Engineer: The target is Mobile element protein, from Pseudomonadota.
Target sequence: MLLSERQRLQITPKGLHPSIEAIVAAIKAQLDEIEGQMVGHVREHFGELDRLLQSASGIGPVASATLIAELPELGRLNRREIAALVGIAPMANDSGASKGRRRIQGGRFDVRRVLYMAALTASRRNPTIKTFYDRLIAAGKLPKVALVACMRKLLTTLNAMVRTNKTWDNSLHGA
Starting binder: MIELLSPEEKVEYEKLKTELAEKYPEEFGDFDENPAYVDYFMSIKSGGISVEEALKEVDEYHQ

Predicted complex (target, then binder):
Amino acid sequence: MLLSERQRLQITPKGLHPSIEAIVAAIKAQLDEIEGQMVGHVREHFGELDRLLQSASGIGPVASATLIAELPELGRLNRREIAALVGIAPMANDSGASKGRRRIQGGRFDVRRVLYMAALTASRRNPTIKTFYDRLIAAGKLPKVALVACMRKLLTTLNAMVRTNKTWDNSLHGA
Amino acid sequence: MIELLSPEEKVEYEKLKTELAEKYPEEFGDFDENPAYVDYFMSIKSGGISVEEALKEVDEYHQ
Repeated sequence: MLLSERQRLQITPKGLHPSIEAIVAAIKAQLDEIEGQMVGHVREHFGELDRLLQSASGIGPVASATLIAELPELGRLNRREIAALVGIAPMANDSGASKGRRRIQGGRFDVRRVLYMAALTASRRNPTIKTFYDRLIAAGKLPKVALVACMRKLLTTLNAMVRTNKTWDNSLHGA
Repeated sequence: MIELLSPEEKVEYEKLKTELAEKYPEEFGDFDENPAYVDYFMSIKSGGISVEEALKEVDEYHQ
């Protein structure tokens, strides 16, 4: 009993020759370096896209990260296709239909939610989107209808920015 | 992002989150699973408006 328990503790595996252990360590170090280089390239690419998206006043770090992760089609579809994929409803008056999530059909819910939050900001603080919002209000649209239209405008403009690799142009008449 | 908020900012953030989720649950419900509130809160802070002013702005979209 005592000898076998002591032998069991002494039988801790020690199968690698020291020169083999050095080779294995070197291989692991090279694999770690290759992984680090791959992560760096991914960060650089998404860092550029992140800066591009955040150039739009109203798009913050969370919205940008959500778009990058959940809407890879951005910049690769035309404006109609990207809006349909996300599931942003056409501009229309509220019909008084059922409420809640059972009215959300198709598209990508997380993308719609970040665009909704972005539109709250942009409709007041992004000169391009505010001008668009104010025009819809002046034309008699309900504020909620105009806000949804701002979501669509924001999405389609971001899509064009990614397609052309150009930052948001807020050089509105007074820039 | 939330970890970068001061204690006072965390109080303001929680007020904004709670009141929006209670008043407009369709848009703002399930707040713990909607990280976009952080972006909105930060935009309010950088714009220099209070949580109360921001809540009034949101009310206007539901007129």
Both the structures and the verdicts on whether a swap strengthens, weakens or leaves binding unchanged come from computation, not from measurement. The first step is N34D + E57F. How does it fare?

Analyst: It ranks far lower than the template, which stays as it is. In the template, the binder's Asn34, in a loop, packs against the target's Arg113. Glu57, on helix 3, forms a salt bridge and a backbone hydrogen bond with the target's Arg124. With both swaps in place, the model finds no reliable placement. Phenylalanine has no charge to offer an arginine, which may contribute, but the step cannot separate the two swaps.

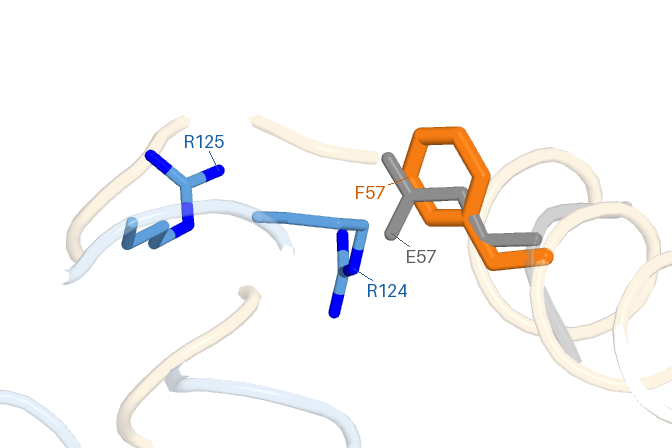
E57F on the binder, old side chain gray and new one orange, with the target's Arg124 and Arg125 in blue. Dashes in these pictures mark polar contacts in a single prediction; the text counts only contacts that most of the models share.

Engineer: Next comes E27Q + D39E, one swap in a loop and one on helix 2.

Analyst: The pair is strongly disfavored by the calculation, and the template is kept. Gln27 still packs on the target's Tyr116 but loses Glu27's salt bridge with the target's Lys144, as a neutral side chain must. Glu39 keeps Asp39's hydrogen bonds to the backbone of the target's Val62 and Ala63, and adds packing on Pro61. The binder also shifts, and Phe28, Ala36 and Ser43 each lose a contact. The lost charge pair is a plausible cause, though not an isolated one.

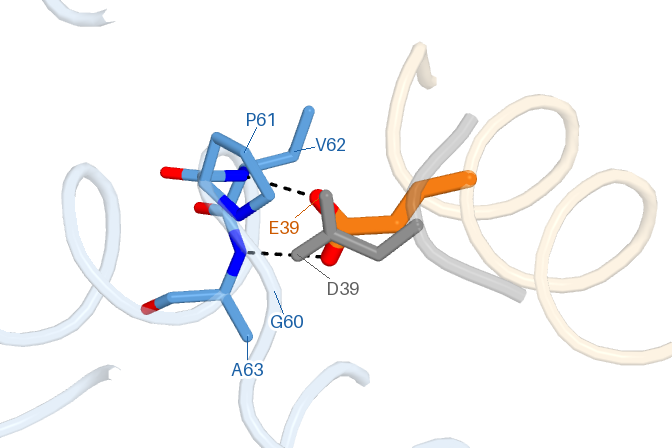
D39E on the binder, with the target's Gly60, Pro61, Val62 and Ala63.

Engineer: Now D39E + Y40F + Y61L, reaching from helix 2 to helix 3.

Analyst: This one underperforms in silico by a wide margin, so the template does not change. Phe40 packs on the target's Met117 and Leu120 just as Tyr40 does, and Glu39 again holds its hydrogen bonds. The larger change is at 61: Tyr61 hydrogen-bonds to the target's Ser123 and Arg124, while Leu61 packs on Tyr116, Pro143, Lys144 and Leu147 instead. Leucine cannot replace those polar contacts, which may matter here. The pose moves too, and the binder's Asp30 ends up near the target's Asp110, a clash of like charges.

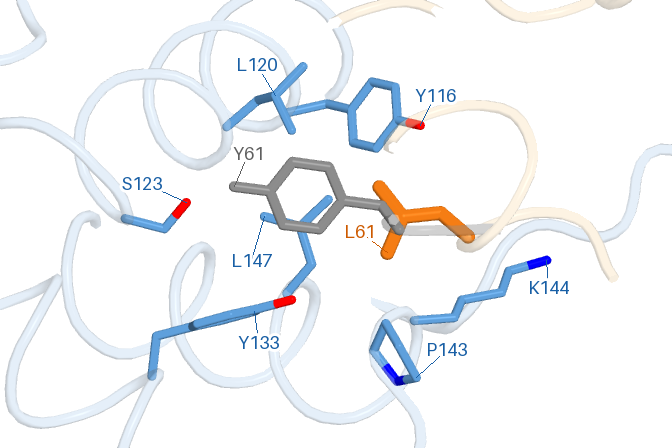
Y61L on the binder, with the target's Tyr116, Leu120, Ser123, Tyr133, Pro143, Lys144 and Leu147.

Engineer: What about Y40W + G47F, both on helix 2?

Analyst: It scores level with the template, which is retained. Trp40 keeps the packing on the target's Met117 and Leu120. Phe47 gives a formerly idle glycine position a contact with the target's Arg125. Elsewhere, the binder's Tyr37 gains a hydrogen bond to Arg113, but Phe28 loses its hold on Tyr116 and Leu120. Perhaps the gains and losses offset each other.

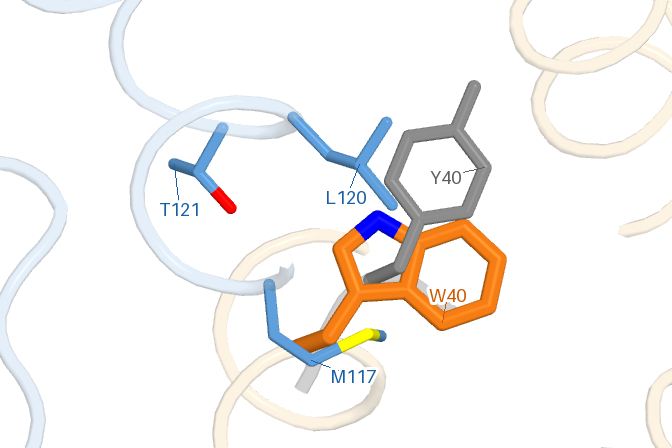
Y40W on the binder, with the target's Met117, Leu120 and Thr121.

Engineer: The next step is E33M + A36L + Y61L.

Analyst: It ranks higher than the template, so all three swaps carry forward. Glu33, in a loop, has no lasting contact, whereas Met33 packs on the target's Leu31. On helix 2, Leu36 extends alanine's contacts with Val114 and Met117 to Val62, Ala63 and Arg113. Leu61 gives up tyrosine's hydrogen bonds and packs on Tyr133, Pro143 and Leu147. Larger nonpolar side chains on a greasy patch are a likely reason. Y61L also appears in the poorly ranked D39E + Y40F + Y61L, so its effect seems to depend on its companions.

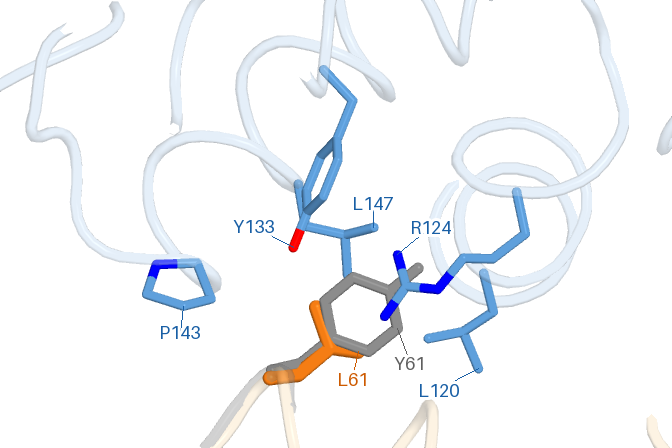
Y61L, with the old binder laid onto the new pose, and the target's Leu120, Arg124, Tyr133, Pro143 and Leu147.

Engineer: On that template, Y37M + G47Y, again on helix 2.

Analyst: The pair is predicted to boost binding, and both swaps join the template. Met37 touches the target's Met117 only lightly, less than Tyr37 does. Tyr47 does much more than glycine: it hydrogen-bonds to the target's Ser57 and packs on Thr121 and Arg125. Phe28 also packs on Tyr116 again. The new contacts at 47 are the likelier source of the gain, since those at 37 shrink.

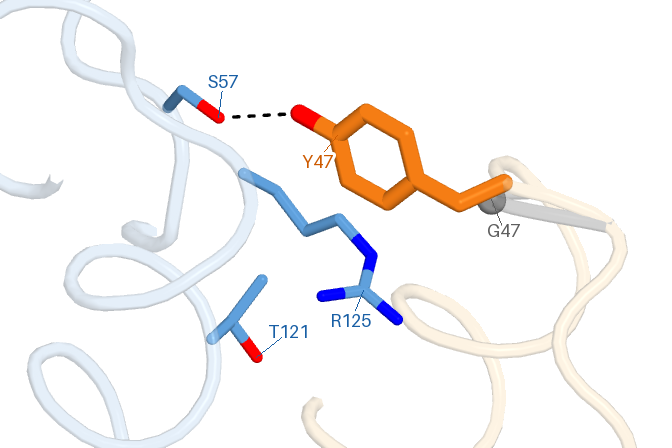
G47Y on the binder, with the target's Ser57, Thr121 and Arg125.

Engineer: Then M33V + Y40Q + L61I.

Analyst: By the score it is far inferior, and the template stands. Val33 keeps Arg113 but loses Met117. Gln40 gains hydrogen bonds to the target's Thr121 and the backbone of Met117, yet drops the packing on Leu120. Ile61 actually picks up Leu120 and Tyr133 while losing Pro143. Swapping an aromatic ring for a polar chain beside Leu120 may be what costs most.

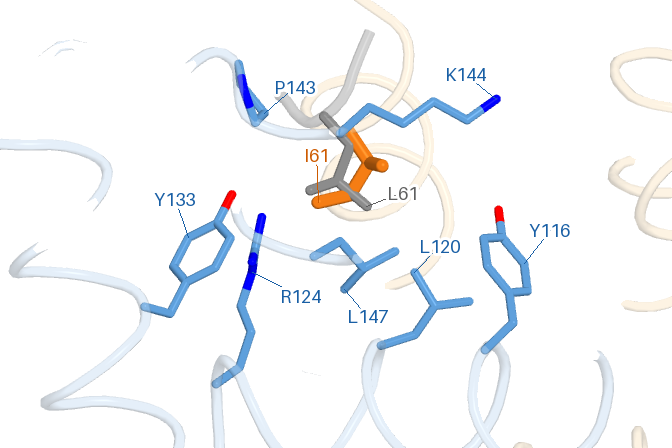
L61I on the binder, with the target's Tyr116, Leu120, Arg124, Tyr133, Pro143, Lys144 and Leu147.

Engineer: E3R + P35M + E57R is next, with changes near the start of the chain, on helix 2 and on helix 3.

Analyst: Binding is predicted to diminish greatly, and none of the three is kept. Glu3 sits near the target's Asp32, Pro35 packs on the target's Glu35 and Val62, and Glu57 pairs with Arg125 while packing on Arg124. The model no longer places the binder with any confidence. Arg57 would set positive charge against two target arginines, a probable contributor.

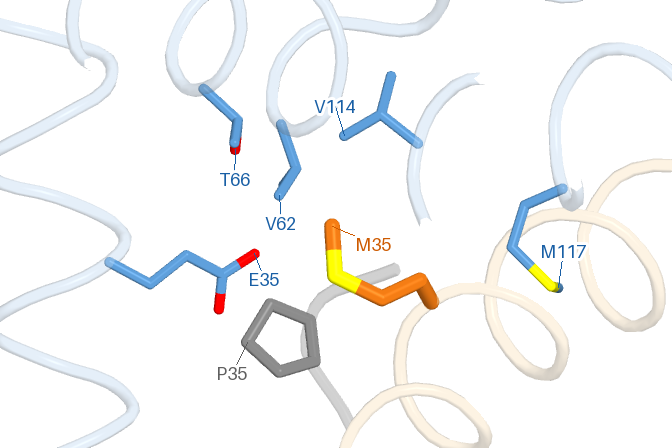
P35M, with the variant laid onto the earlier design's pose, and the target's Glu35, Val62, Thr66, Val114 and Met117.

Engineer: And M1Q + Y40N + I49L?

Analyst: The calculation disfavors it heavily, so the template is unchanged. Met1 makes a backbone hydrogen bond to the target's Asp32, Tyr40 packs on Met117 and Leu120, and Ile49, in a loop, packs on Arg125. No dependable pose emerges for the variant. Asparagine is small and polar, a poor substitute for an aromatic ring between nonpolar residues, though the other swaps may share the blame.

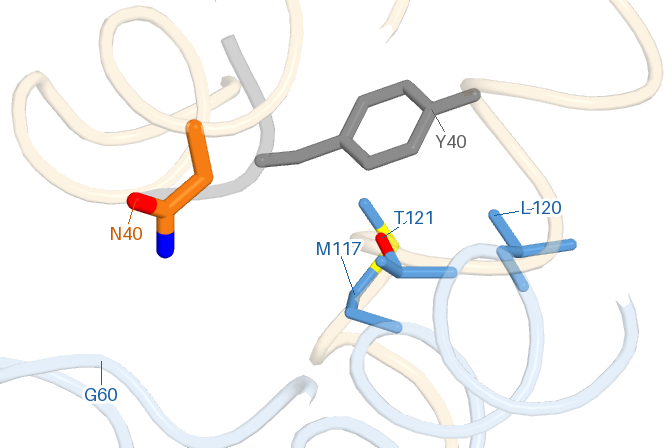
Y40N, with the variant laid onto the earlier design's pose, and the target's Gly60, Met117, Leu120 and Thr121.

Engineer: The following step is E27F + D39S.

Analyst: It falls far below the template, which remains. Glu27 is bonded to both the target's Tyr116 and Lys144, and Asp39 to the backbone of Val62 and Ala63. Once both are replaced, the predicted placement becomes untrustworthy. Each swap removes an acid, and the loss of charge opposite Lys144 is a reasonable suspect.

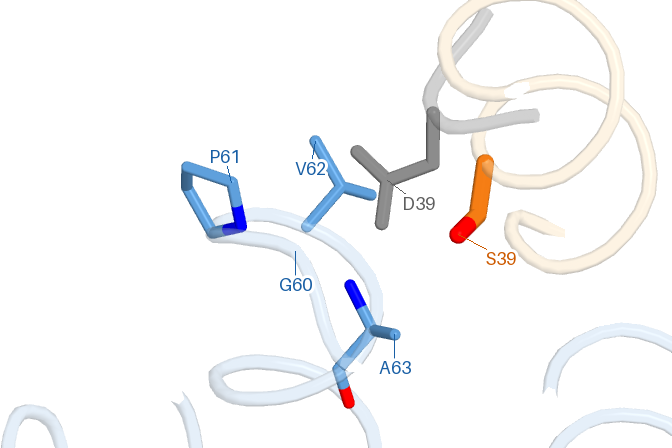
D39S on the binder, with the target's Gly60, Pro61, Val62 and Ala63.

Engineer: Next, I49R + E57Q + E60V, around helix 3.

Analyst: In silico it underperforms badly, and the template holds. Ile49 packs on the target's Arg125, Glu57 pairs with that same arginine, and Glu60 pairs with Arg124. The variant gets no trustworthy pose. Two acids disappear and an arginine arrives beside a basic patch, so charge probably explains much of the drop.

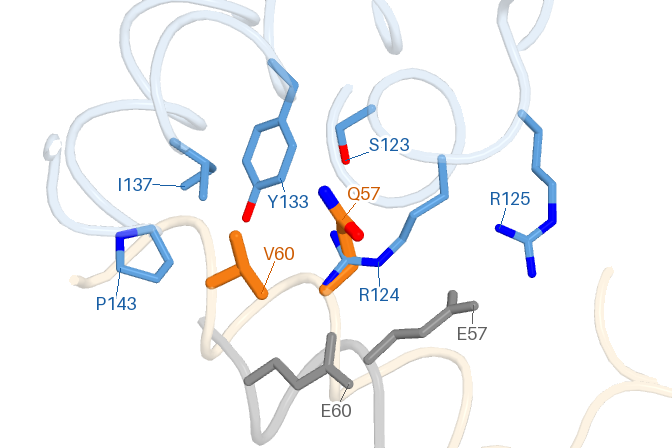
E57Q and E60V, with the variant laid onto the earlier design's pose, and the target's Ser123, Arg124, Arg125, Tyr133, Ile137 and Pro143.

Engineer: How does E3N + M33F + L36M do?

Analyst: It ranks lower, clearly but not drastically, and is not adopted. Asn3 removes a like-charge approach to the target's Asp32 without forming a contact of its own. Phe33 only grazes Arg113, and Met36 keeps Val114 and meets Asp110 but loses Val62, Ala63, Arg113 and Met117. The binder's Asp30 also loses a salt bridge with Arg113. The reduced nonpolar contact at 36 likely contributes.

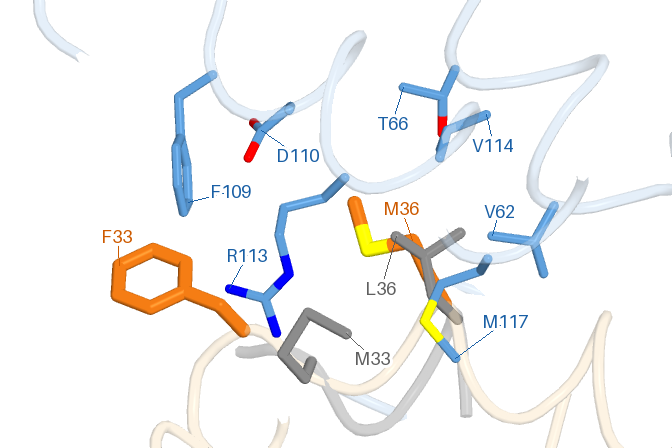
L36M and M33F on the binder, with the target's Val62, Thr66, Phe109, Asp110, Arg113, Val114 and Met117.

Engineer: Now E27D + D39N + E57P.

Analyst: The result is much inferior by the score, and the template stays put. All three positions carry polar contacts: Glu27 with Tyr116 and Lys144, Asp39 with the backbone of Val62 and Ala63, Glu57 with Arg124 and Arg125. The model cannot place this variant convincingly. Asp27 keeps its charge but is shorter, while positions 39 and 57 lose theirs, which may weaken the grip on the arginines.

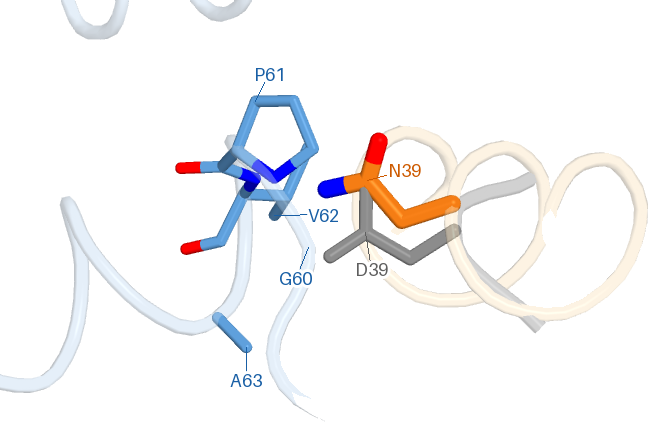
D39N, with the variant laid onto the earlier design's pose, and the target's Gly60, Pro61, Val62 and Ala63.

Engineer: Y40F + E57L + E60Q comes next.

Analyst: A steep drop is predicted, so the template is kept. Phe40 packs on the target's Met117 and Leu120 and adds Thr121, so packing there is not the problem. Leu57 still rests on Arg124 but loses the backbone hydrogen bond and the salt bridge with Arg125. Gln60 has a hydrogen bond to Arg124 where Glu60 has a salt bridge. Losing two negative charges opposite arginines fits the result.

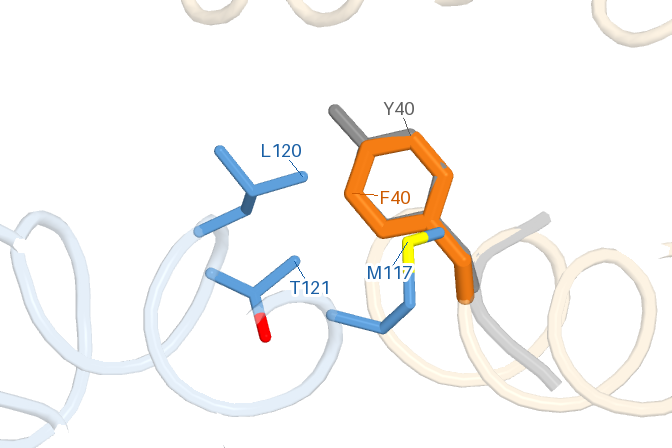
Y40F on the binder, with the target's Met117, Leu120 and Thr121.

Engineer: What of P35K + L36Y + S43Y, all on helix 2?

Analyst: It ranks far lower, and nothing is carried over. Leu36 is the hub here, packing on the target's Val62, Ala63, Arg113, Val114 and Met117; Pro35 touches Glu35 and Val62, and Ser43 only brushes Thr121. The predicted pose is unreliable. Two bulky tyrosines may simply not fit, but the contacts cannot confirm that.

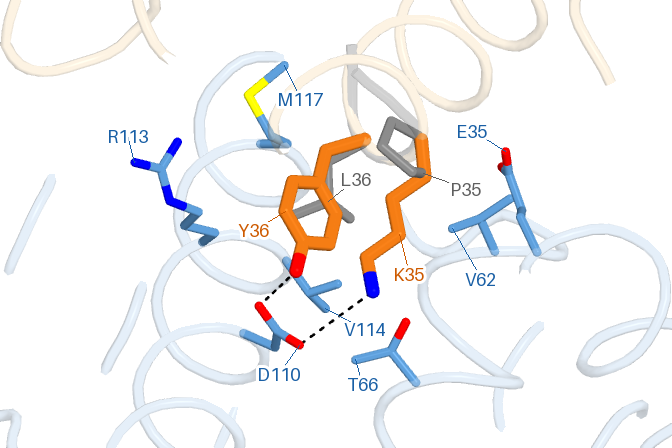
L36Y and P35K on the binder, with the target's Glu35, Val62, Thr66, Asp110, Arg113, Val114 and Met117.

Engineer: Then F28I + D39E + E52D.

Analyst: The trio is favored by the calculation and becomes part of the template. Ile28 keeps Tyr116 and gains a backbone hydrogen bond to the target's Arg113, but loses Met117 and Leu120. Glu39 retains its hydrogen bonds to the backbone of Val62 and Ala63 and also reaches Pro61. Position 52 has no steady contact either way. Glutamate's extra length may help, yet D39E also sits in two poorly ranked combinations, so it earns no separate credit.

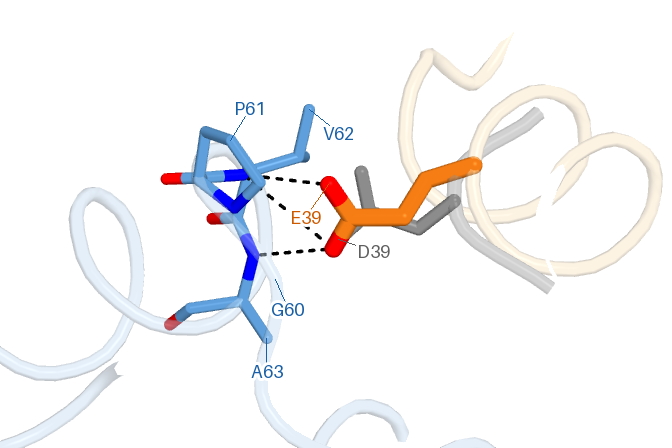
D39E on the binder, with the target's Gly60, Pro61, Val62 and Ala63.

Engineer: And D32A + N34E + Y40F?

Analyst: It is plainly outperformed by the template, which does not change. Ala32 and Glu34 offer the target next to nothing, and Phe40 repeats tyrosine's packing on Met117 and Leu120. Meanwhile Tyr47 loses its hydrogen bond to Ser57, and Ile49 its packing on Arg125. Those losses may matter, but the contacts do not show which swap causes them.

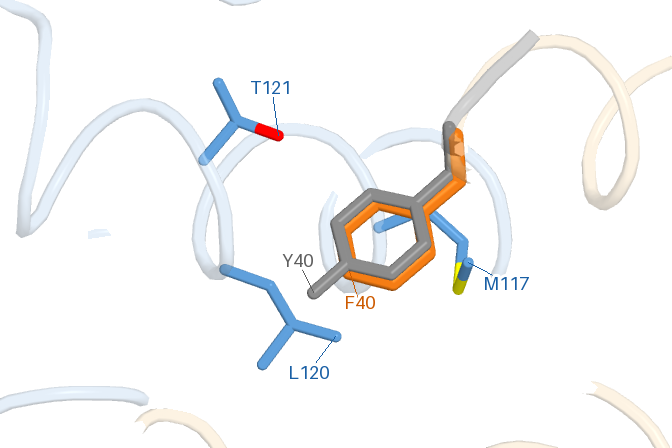
Y40F on the binder, with the target's Met117, Leu120 and Thr121.

Engineer: So which design is best overall, and what does this target want?

Analyst: The best is the template from F28I + D39E + E52D, which also carries E33M, A36L, Y37M, G47Y and Y61L. It is predicted to rank far above the starting binder.
Final binder: MIELLSPEEKVEYEKLKTELAEKYPEEIGDFDMNPLMVEYFMSIKSYGISVDEALKEVDELHQ

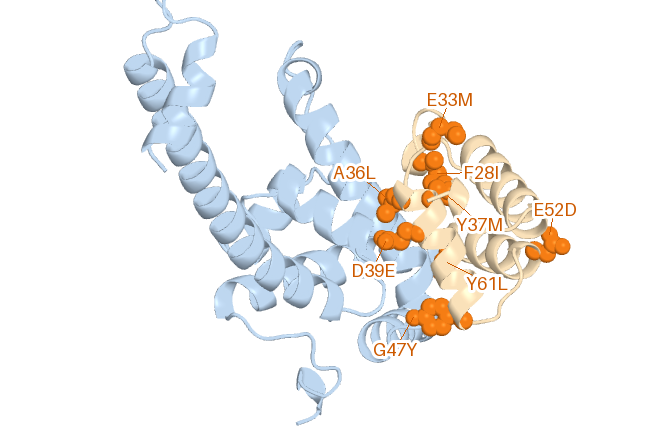
The whole final complex, target pale blue and binder pale orange, with side chains that differ from the start as orange spheres.

The predictions favor a nonpolar center with charged edges. At the center, binder position 36 suits leucine, which meets the target's Val62, Val114 and Met117; methionine and tyrosine there both appear in lower-ranked steps. Position 40 favors a large aromatic against Met117 and Leu120. Tryptophan holds level in its one step, glutamine and asparagine come with large drops, and phenylalanine keeps the packing but never appears in a better-ranked step. Position 61 accepts leucine in the right company.

At the edges, acids face bases. Glu27 pairs with the target's Lys144, and Glu57 and Glu60 with Arg125 and Arg124. Every step that replaces any of them ranks far lower, always alongside other swaps, so keeping them is the cautious choice. Position 39 wants an acid that bonds to the backbone of Val62 and Ala63; glutamate works in the final design, while serine and asparagine appear only in failing combinations. Tyrosine at 47 adds useful contact with Ser57, Thr121 and Arg125.

What to avoid, then, is positive or neutral side chains facing the target's arginines and Lys144, and small polar ones facing Met117 and Leu120. Since nearly every swap arrives with others, these are leanings rather than rules.